The target is a thioesterase from Planctomycetia, possibly a single domain of the full protein. The site spans two stretches of strand with their adjoining loops, plus a short piece of helix and the loop that follows it.

Target sequence: MGFEVDAGGIGEARVSLNCGSHLHNPMQRVHGGAIAALADAAMGIAFGRTLLDNEDFSTIEMKVNYLRPVKDGVITAEASVLERGLRIGFVECTIRNAKGKRVATGTCTCTVISN

Starting antibody Fv: VH: DVQLQESGPSLVKPSQTLSLTCSVTGDSISSRFWSWIRKFPGNRLEYMGYVFNEEHPRYNPSLKSRISITRDTSKNQYYLDLNSVTTEDTATYYCANANLDYWGQGTLVTVSA VL: DIVLTQSPATLSVTPGNSVSLSCRASQSIGKFLHWYQQKSHESPRLLIKYTSESVSGIPSRFSGSGSGTDFTLSINSVETEDFGMYFCQQSESKIATFGGGTKLEIK

Here is the predicted structure of the unmutated complex.
Amino acid sequence: MGFEVDAGGIGEARVSLNCGSHLHNPMQRVHGGAIAALADAAMGIAFGRTLLDNEDFSTIEMKVNYLRPVKDGVITAEASVLERGLRIGFVECTIRNAKGKRVATGTCTCTVISN
Amino acid sequence: DVQLQESGPSLVKPSQTLSLTCSVTGDSISSRFWSWIRKFPGNRLEYMGYVFNEEHPRYNPSLKSRISITRDTSKNQYYLDLNSVTTEDTATYYCANANLDYWGQGTLVTVSA
Amino acid sequence: DIVLTQSPATLSVTPGNSVSLSCRASQSIGKFLHWYQQKSHESPRLLIKYTSESVSGIPSRFSGSGSGTDFTLSINSVETEDFGMYFCQQSESKIATFGGGTKLEIK
């Protein structure tokens, strides 16, 4: 998929994708699936950095809102963990284009699995 | 703007518990992960640990039996307790967010008889 | 633990000259290396994040480079306000670690 992890911290991540024609739908715009995959990657990295040594997680639900079409260029997802409970996590993400305009937003609910 | 301010005693006797408070303004402590760091004489920095919004702390293994980091969201404060201190715990203590973007001013704590 | 070794321990420089400070990691940390400045009686200030990313409010004379295990902070045309301690910090591991510091002082 070509994701680049630009930054990663405890409960935070920034991931970018350089978009080209290989990601286009028939209308010559970046497919929503690629945008959703970028959001999922960023939110998963942000949440994964909060796990204790005996923990894992799974994403239960993800929602993406597509706000602007993307043709080409770099899009960047910034994710932040909003809630990190014993069993349930909640993460948000915003995706912007190179001009800084919001092209999508995402949220996910994660479940923590203790081993 | 997020601001952090450490408070607590400047002198603690050996074998006692060192207790510090970090007061946070400009942001809710429930929305971020918060840490304690210390700087020893001789300029060595040590990341002590952090707490996240559900009080699931992660501690430096070198301190894990002695350290507790807790929070009180109603006061927008979080705390350091370090048990059984010795003179080797003399340091300047800083609060910061867990990813170290924002630091408090630091408070010198001397452990001395 | 990931050990960060900074060199030199002390660097004497005449204002106006350029310097480079080294940080070496005991294992690969990718680009997860950050630089801080600490002047006397102040808290650490973030200068460069993720090896080479600029930080808002930091003069452009500060730049970073490197990857993996070898990292450099460059200060182009040192100013008198730049004297103090410099620390590297890694964020690859769950608990951050810091280098021992480089003292930048007037020659």

Numbering is sequential along each chain. Antibody residues carry HC (heavy chain) or LC (light chain), and unlabelled residues belong to the target. All structures and binding effects here come from computer modelling, with nothing measured.

The first variant, HC S31G with LC S91N, is predicted to bind more tightly than the starting antibody. LC Ser91 in CDR-L3 only grazes Gly8 and Arg49, whereas LC Asn91 hydrogen bonds to the Gly8 backbone and, through its own backbone, to Arg49. HC Gly31 gains just a light touch on Val81 and Leu82. The new bonds are a plausible explanation, though neither edit is tested alone. This becomes the current lead.

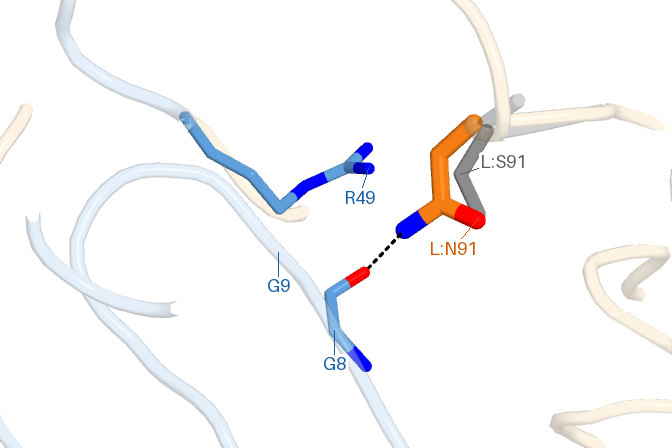
LC S91N beside Gly8, Gly9 and Arg49, with the old side chain gray, the new one orange and target residues blue. Only one of the repeated predictions is pictured each time, with dashes for its possible hydrogen bonds; only those that persist from model to model count as bonds in the text.

HC G31S/E55Y is predicted to be neutral. Restored HC Ser31 brushes Val81, and HC Tyr55 in CDR-H2 rests against Gly85 and Leu86, which the glutamate hardly reaches. HC His56 meanwhile loses a hydrogen bond to Arg84, so gains and losses may cancel. The lead stays.

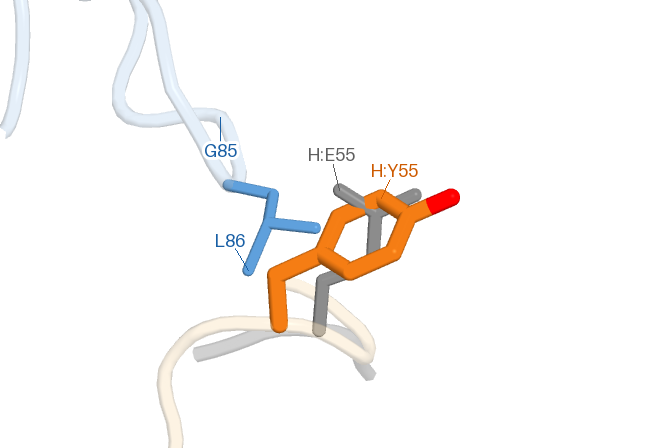
HC E55Y with Gly85 and Leu86.

Weaker binding is predicted for LC E53D/E92M. The shorter LC Asp53 keeps the salt bridge to Arg14, and LC Met92 is as marginal to Arg49 as the glutamate was. The cost may lie elsewhere: LC Lys31 loses its salt bridge to Asp6, and HC Phe33 leaves Val81.

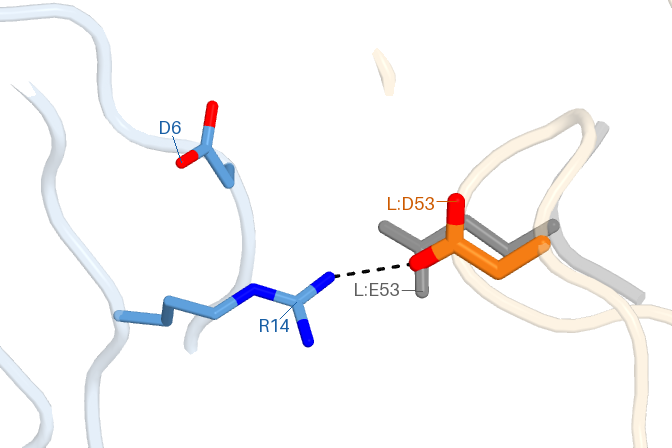
LC E53D with Asp6 and Arg14.

HC F33Y with LC Y50E is predicted to be strongly deleterious. HC Phe33 in CDR-H1 lies against Ile10, Thr50, Val81 and Arg84, but the tyrosine keeps only the first two. In CDR-L2, LC Glu50 trades a backbone hydrogen bond at Gly8 for one at Ala7 and brings negative charge next to Asp6. Either change could hurt.

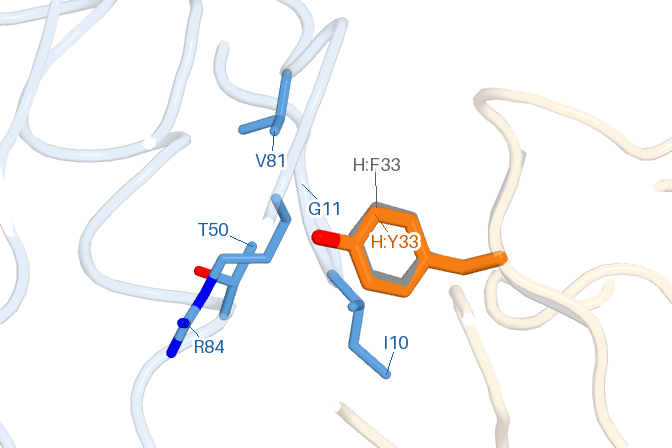
HC F33Y among Ile10, Gly11, Thr50, Val81 and Arg84.

For HC H56S/N99A, the prediction is weaker binding. HC His56 hydrogen bonds to Arg84 and the Thr50 backbone and touches Leu52, while serine retains only some contact with Arg84. HC Asn99 in CDR-H3 sits against Gly9 and Ile10, bonding to the Ile10 backbone and Glu12. Alanine cannot form those side-chain bonds and makes no lasting contact.

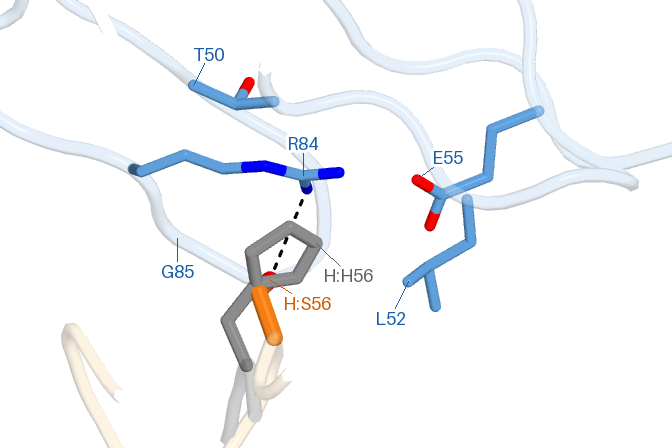
HC H56S with the target's Thr50, Leu52, Glu55, Arg84 and Gly85.

HC F33L/N99F is predicted to bind much more weakly. No reliable complex emerges, so there are no new contacts to inspect. Losing both the ring and the amide that flank Ile10 is a likely cause.

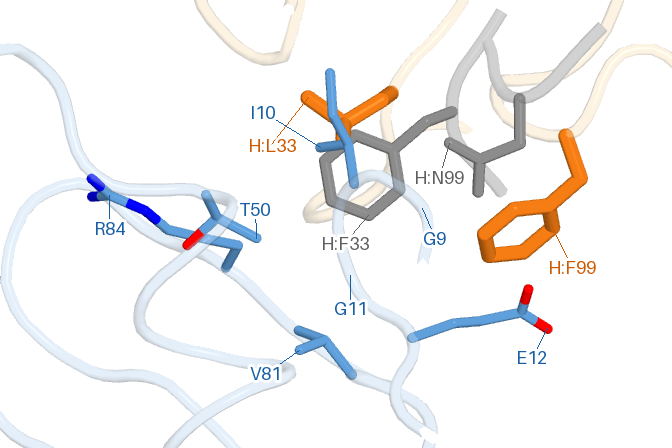
HC F33L/N99F around Gly9, Ile10, Glu12, Thr50 and Val81.

Combining HC F33G with LC E53W is predicted to be highly deleterious. Glycine gives up all the ring's contacts, and HC Phe52 picking up Ile10 and Thr50 apparently does not compensate. LC Trp53 lies against Asp6, Ala7 and Arg14 but cannot keep the Arg14 salt bridge. The bridge from LC Lys31 to Asp6 also disappears.

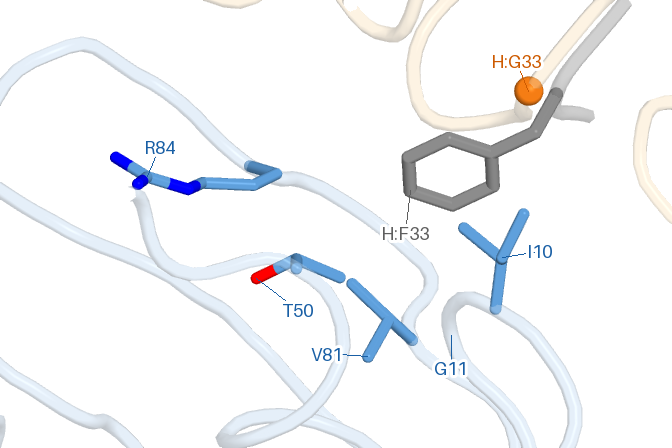
HC F33G with Ile10, Gly11, Thr50, Val81 and Arg84.

HC G31L with LC N91H is predicted to weaken binding. HC Leu31 finds no steady partner. LC His91 keeps the bond to Arg49, which uses the antibody's backbone, but loses the one to Gly8, and HC Asn99 lets go of Glu12. The ring may fit this polar spot less well than an amide does.

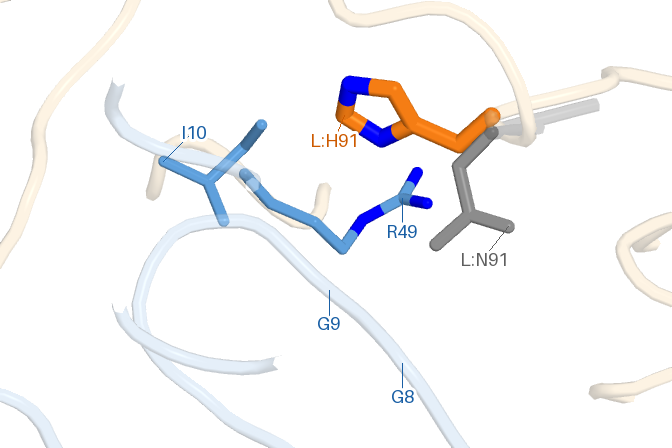
LC N91H with Gly8, Gly9, Ile10 and Arg49.

A large loss of binding is predicted for HC F33N with LC E92D, and the complex cannot be modelled with confidence. LC Glu92 only skims Arg49, so I would suspect the small polar side chain replacing HC Phe33 beside hydrophobic Ile10 and Val81.

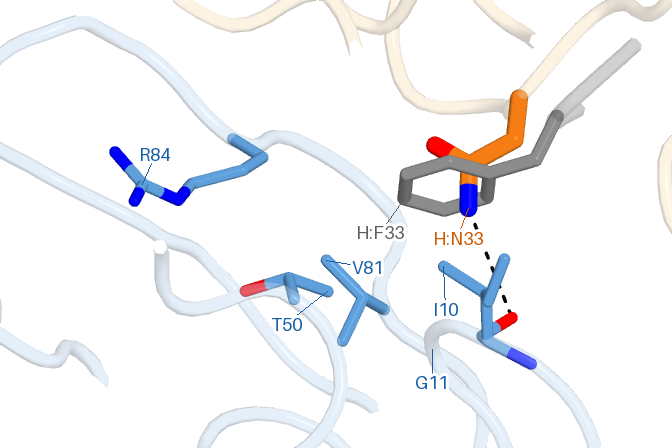
HC F33N with Ile10, Gly11, Thr50, Val81 and Arg84.

HC N53L/N99V is predicted to bind far more weakly, with no dependable binding geometry. In the current lead, HC Asn53 hydrogen bonds to the Arg84 backbone and HC Asn99 to Ile10 and Glu12. Hydrocarbon side chains would presumably leave these polar groups unsatisfied.

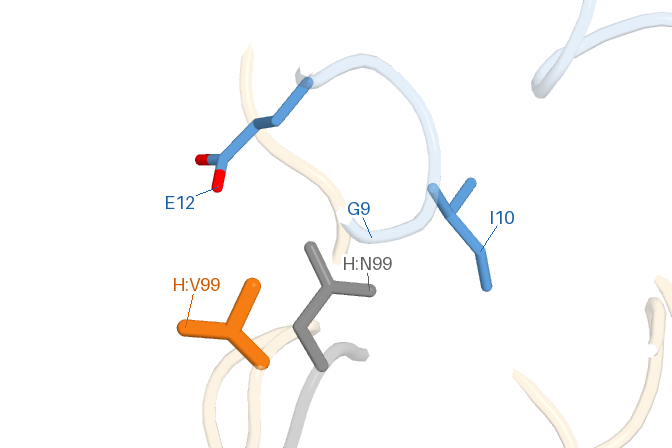
HC N99V with Gly9, Ile10 and Glu12.

Pairing HC Y50M with LC F32L is predicted to be very deleterious. HC Met50 still touches Ile10 as the tyrosine did, and LC Leu32 in CDR-L1 shifts from Gly8 to Ala7. The heavy chain also loses contacts at Val81, Glu83 and the Arg84 backbone, suggesting that one or both rings help seat the antibody.

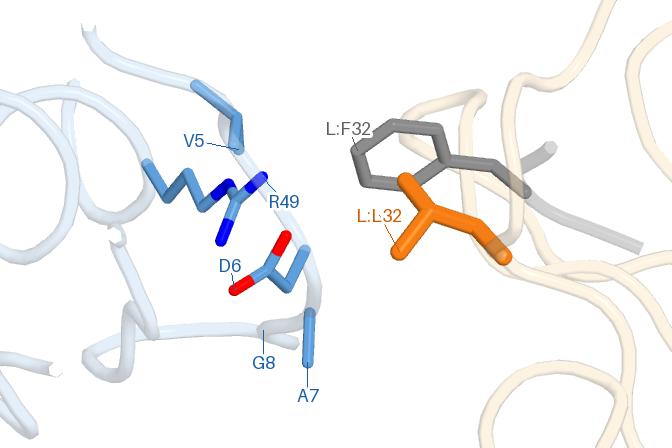
LC F32L with Val5, Asp6, Ala7, Gly8 and Arg49.

Little change in binding is predicted for HC R58Y with LC E92Q. HC Tyr58 stays against Leu52 but gives up the arginine's salt bridge to Asp53 and hydrogen bond to the Leu51 backbone. LC Gln92 remains peripheral to Arg49. Those arginine bonds seem dispensable, perhaps because water competes for them. The lead is unchanged.

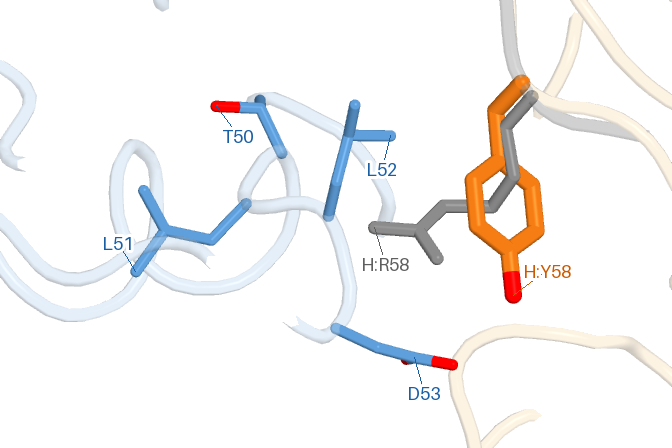
HC R58Y with Thr50, Leu51, Leu52 and Asp53.

HC F52H/P57Q is predicted to be beneficial. HC Phe52 offers only packing, against Glu83 and Arg84, whereas histidine stays against Arg84 and hydrogen bonds to its backbone. HC Gln57, like the proline, just brushes Leu52, though it could alter the shape of CDR-H2. HC Asn53 gains a bond to Glu83, while HC His56 loses its bond to Arg84 and HC Arg58 its bridge to Asp53. Better polar pairing along the strand may explain the net gain. Both edits go into the current lead.

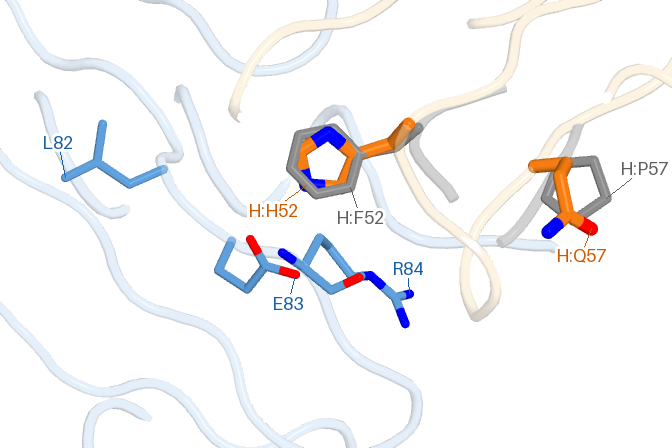
HC F52H/P57Q with Leu82, Glu83 and Arg84.

HC E55W with LC S93Y comes out neutral in the prediction and is not kept. HC Trp55 covers Gly85 and Leu86, as the glutamate now does, but without its bond to the Leu86 backbone. LC Tyr93 loses the serine's faint contact with Arg49. LC Glu92 gains a salt bridge to Arg49, possibly offsetting contacts that LC Lys94 loses there and at Leu51.

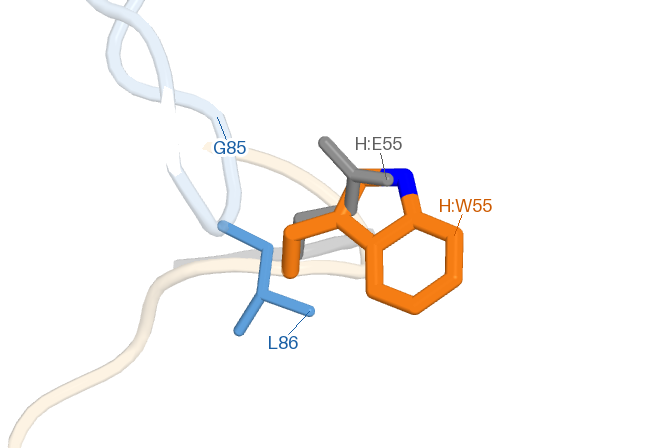
HC E55W with Gly85 and Leu86.

Much weaker binding is predicted for HC Y50S with LC F32I. HC Ser50 no longer reaches Ile10, and HC Asn99 stops packing against it too. LC Ile32 moves onto Ala7, where the phenylalanine lightly touched Gly8 and Arg49. Poorer coverage of Ile10 may contribute, but the earlier methionine variant kept that contact and still fared poorly, so ring shape at either position may matter.

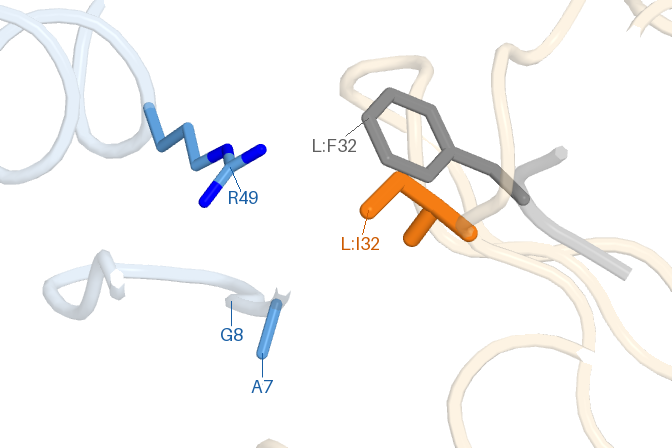
LC F32I with Ala7, Gly8 and Arg49.

HC F33L/N99I is predicted to be severely deleterious and yields no trustworthy complex. Leucine lacks the flat face that HC Phe33 presents to Ile10, Gly11, Thr50 and Val81, and isoleucine lacks the bonding groups of HC Asn99. Their shares of the loss cannot be separated.

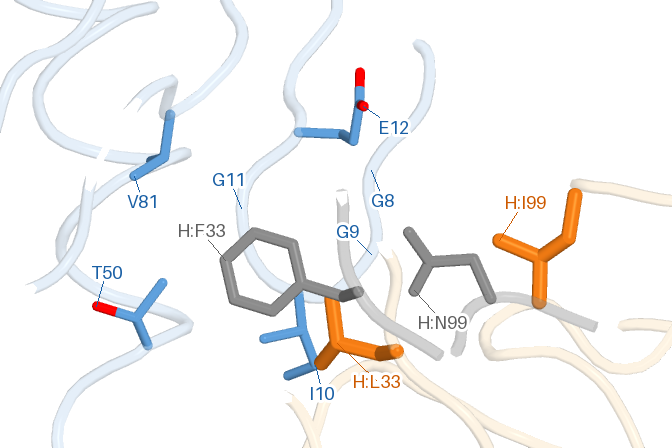
HC F33L/N99I around Gly9, Ile10, Gly11, Glu12, Thr50 and Val81.

HC N53K/E55H is predicted to bind more weakly. HC Lys53 forms a salt bridge with Glu83 but gives up the asparagine's hydrogen bonds to Glu83 and the Arg84 backbone. HC His55 loses the glutamate's packing and backbone bond, only grazing Leu86. The new charge pair apparently does not cover these losses.

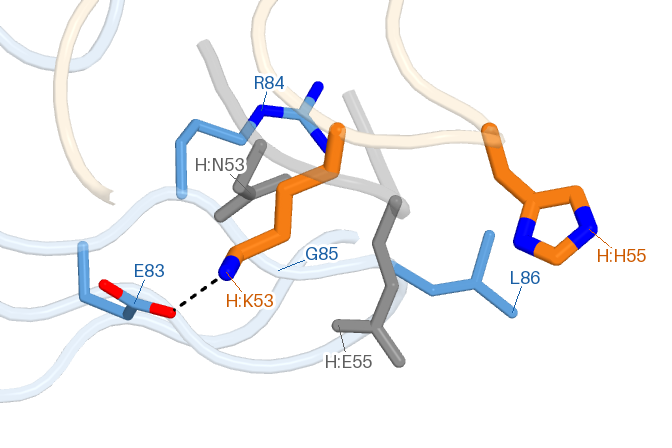
HC N53K/E55H with Glu83, Arg84, Gly85 and Leu86.

The best design overall carries HC S31G/F52H/P57Q and LC S91N. It has a confidently modelled interface and is predicted to bind much more tightly than the starting antibody.

Final Fv: VH: DVQLQESGPSLVKPSQTLSLTCSVTGDSISGRFWSWIRKFPGNRLEYMGYVHNEEHQRYNPSLKSRISITRDTSKNQYYLDLNSVTTEDTATYYCANANLDYWGQGTLVTVSA VL: DIVLTQSPATLSVTPGNSVSLSCRASQSIGKFLHWYQQKSHESPRLLIKYTSESVSGIPSRFSGSGSGTDFTLSINSVETEDFGMYFCQQNESKIATFGGGTKLEIK

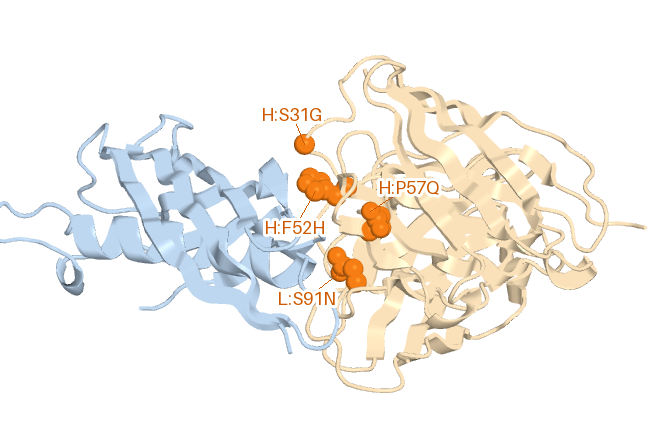
The final complex, with the target pale blue, the antibody pale orange and side chains that differ from the start as orange spheres.

The predictions favor aromatic packing around Ile10, surrounded by hydrogen bonds to the target's backbone. Since edits came in pairs, each positional preference is an inference. The core appears to need phenylalanine at HC 33, tyrosine at HC 50 and asparagine at HC 99. Around it, the favored choices are LC Asn91 and LC Tyr50 for the Gly8 backbone, HC His52 and HC Asn53 for Glu83 and Arg84, and HC His56 for Thr50. LC Phe32 is worth keeping, as are LC Glu53 opposite Arg14 and LC Lys31 beside Asp6.

There is more freedom at HC 55 and HC 58, where tested aromatics appear tolerated without a predicted gain, apart from the weaker variant carrying HC His55. The predictions argue against replacing HC Phe33, even with tyrosine, against hydrophobic side chains at HC 99, and against removing the HC Tyr50 and LC Phe32 rings together.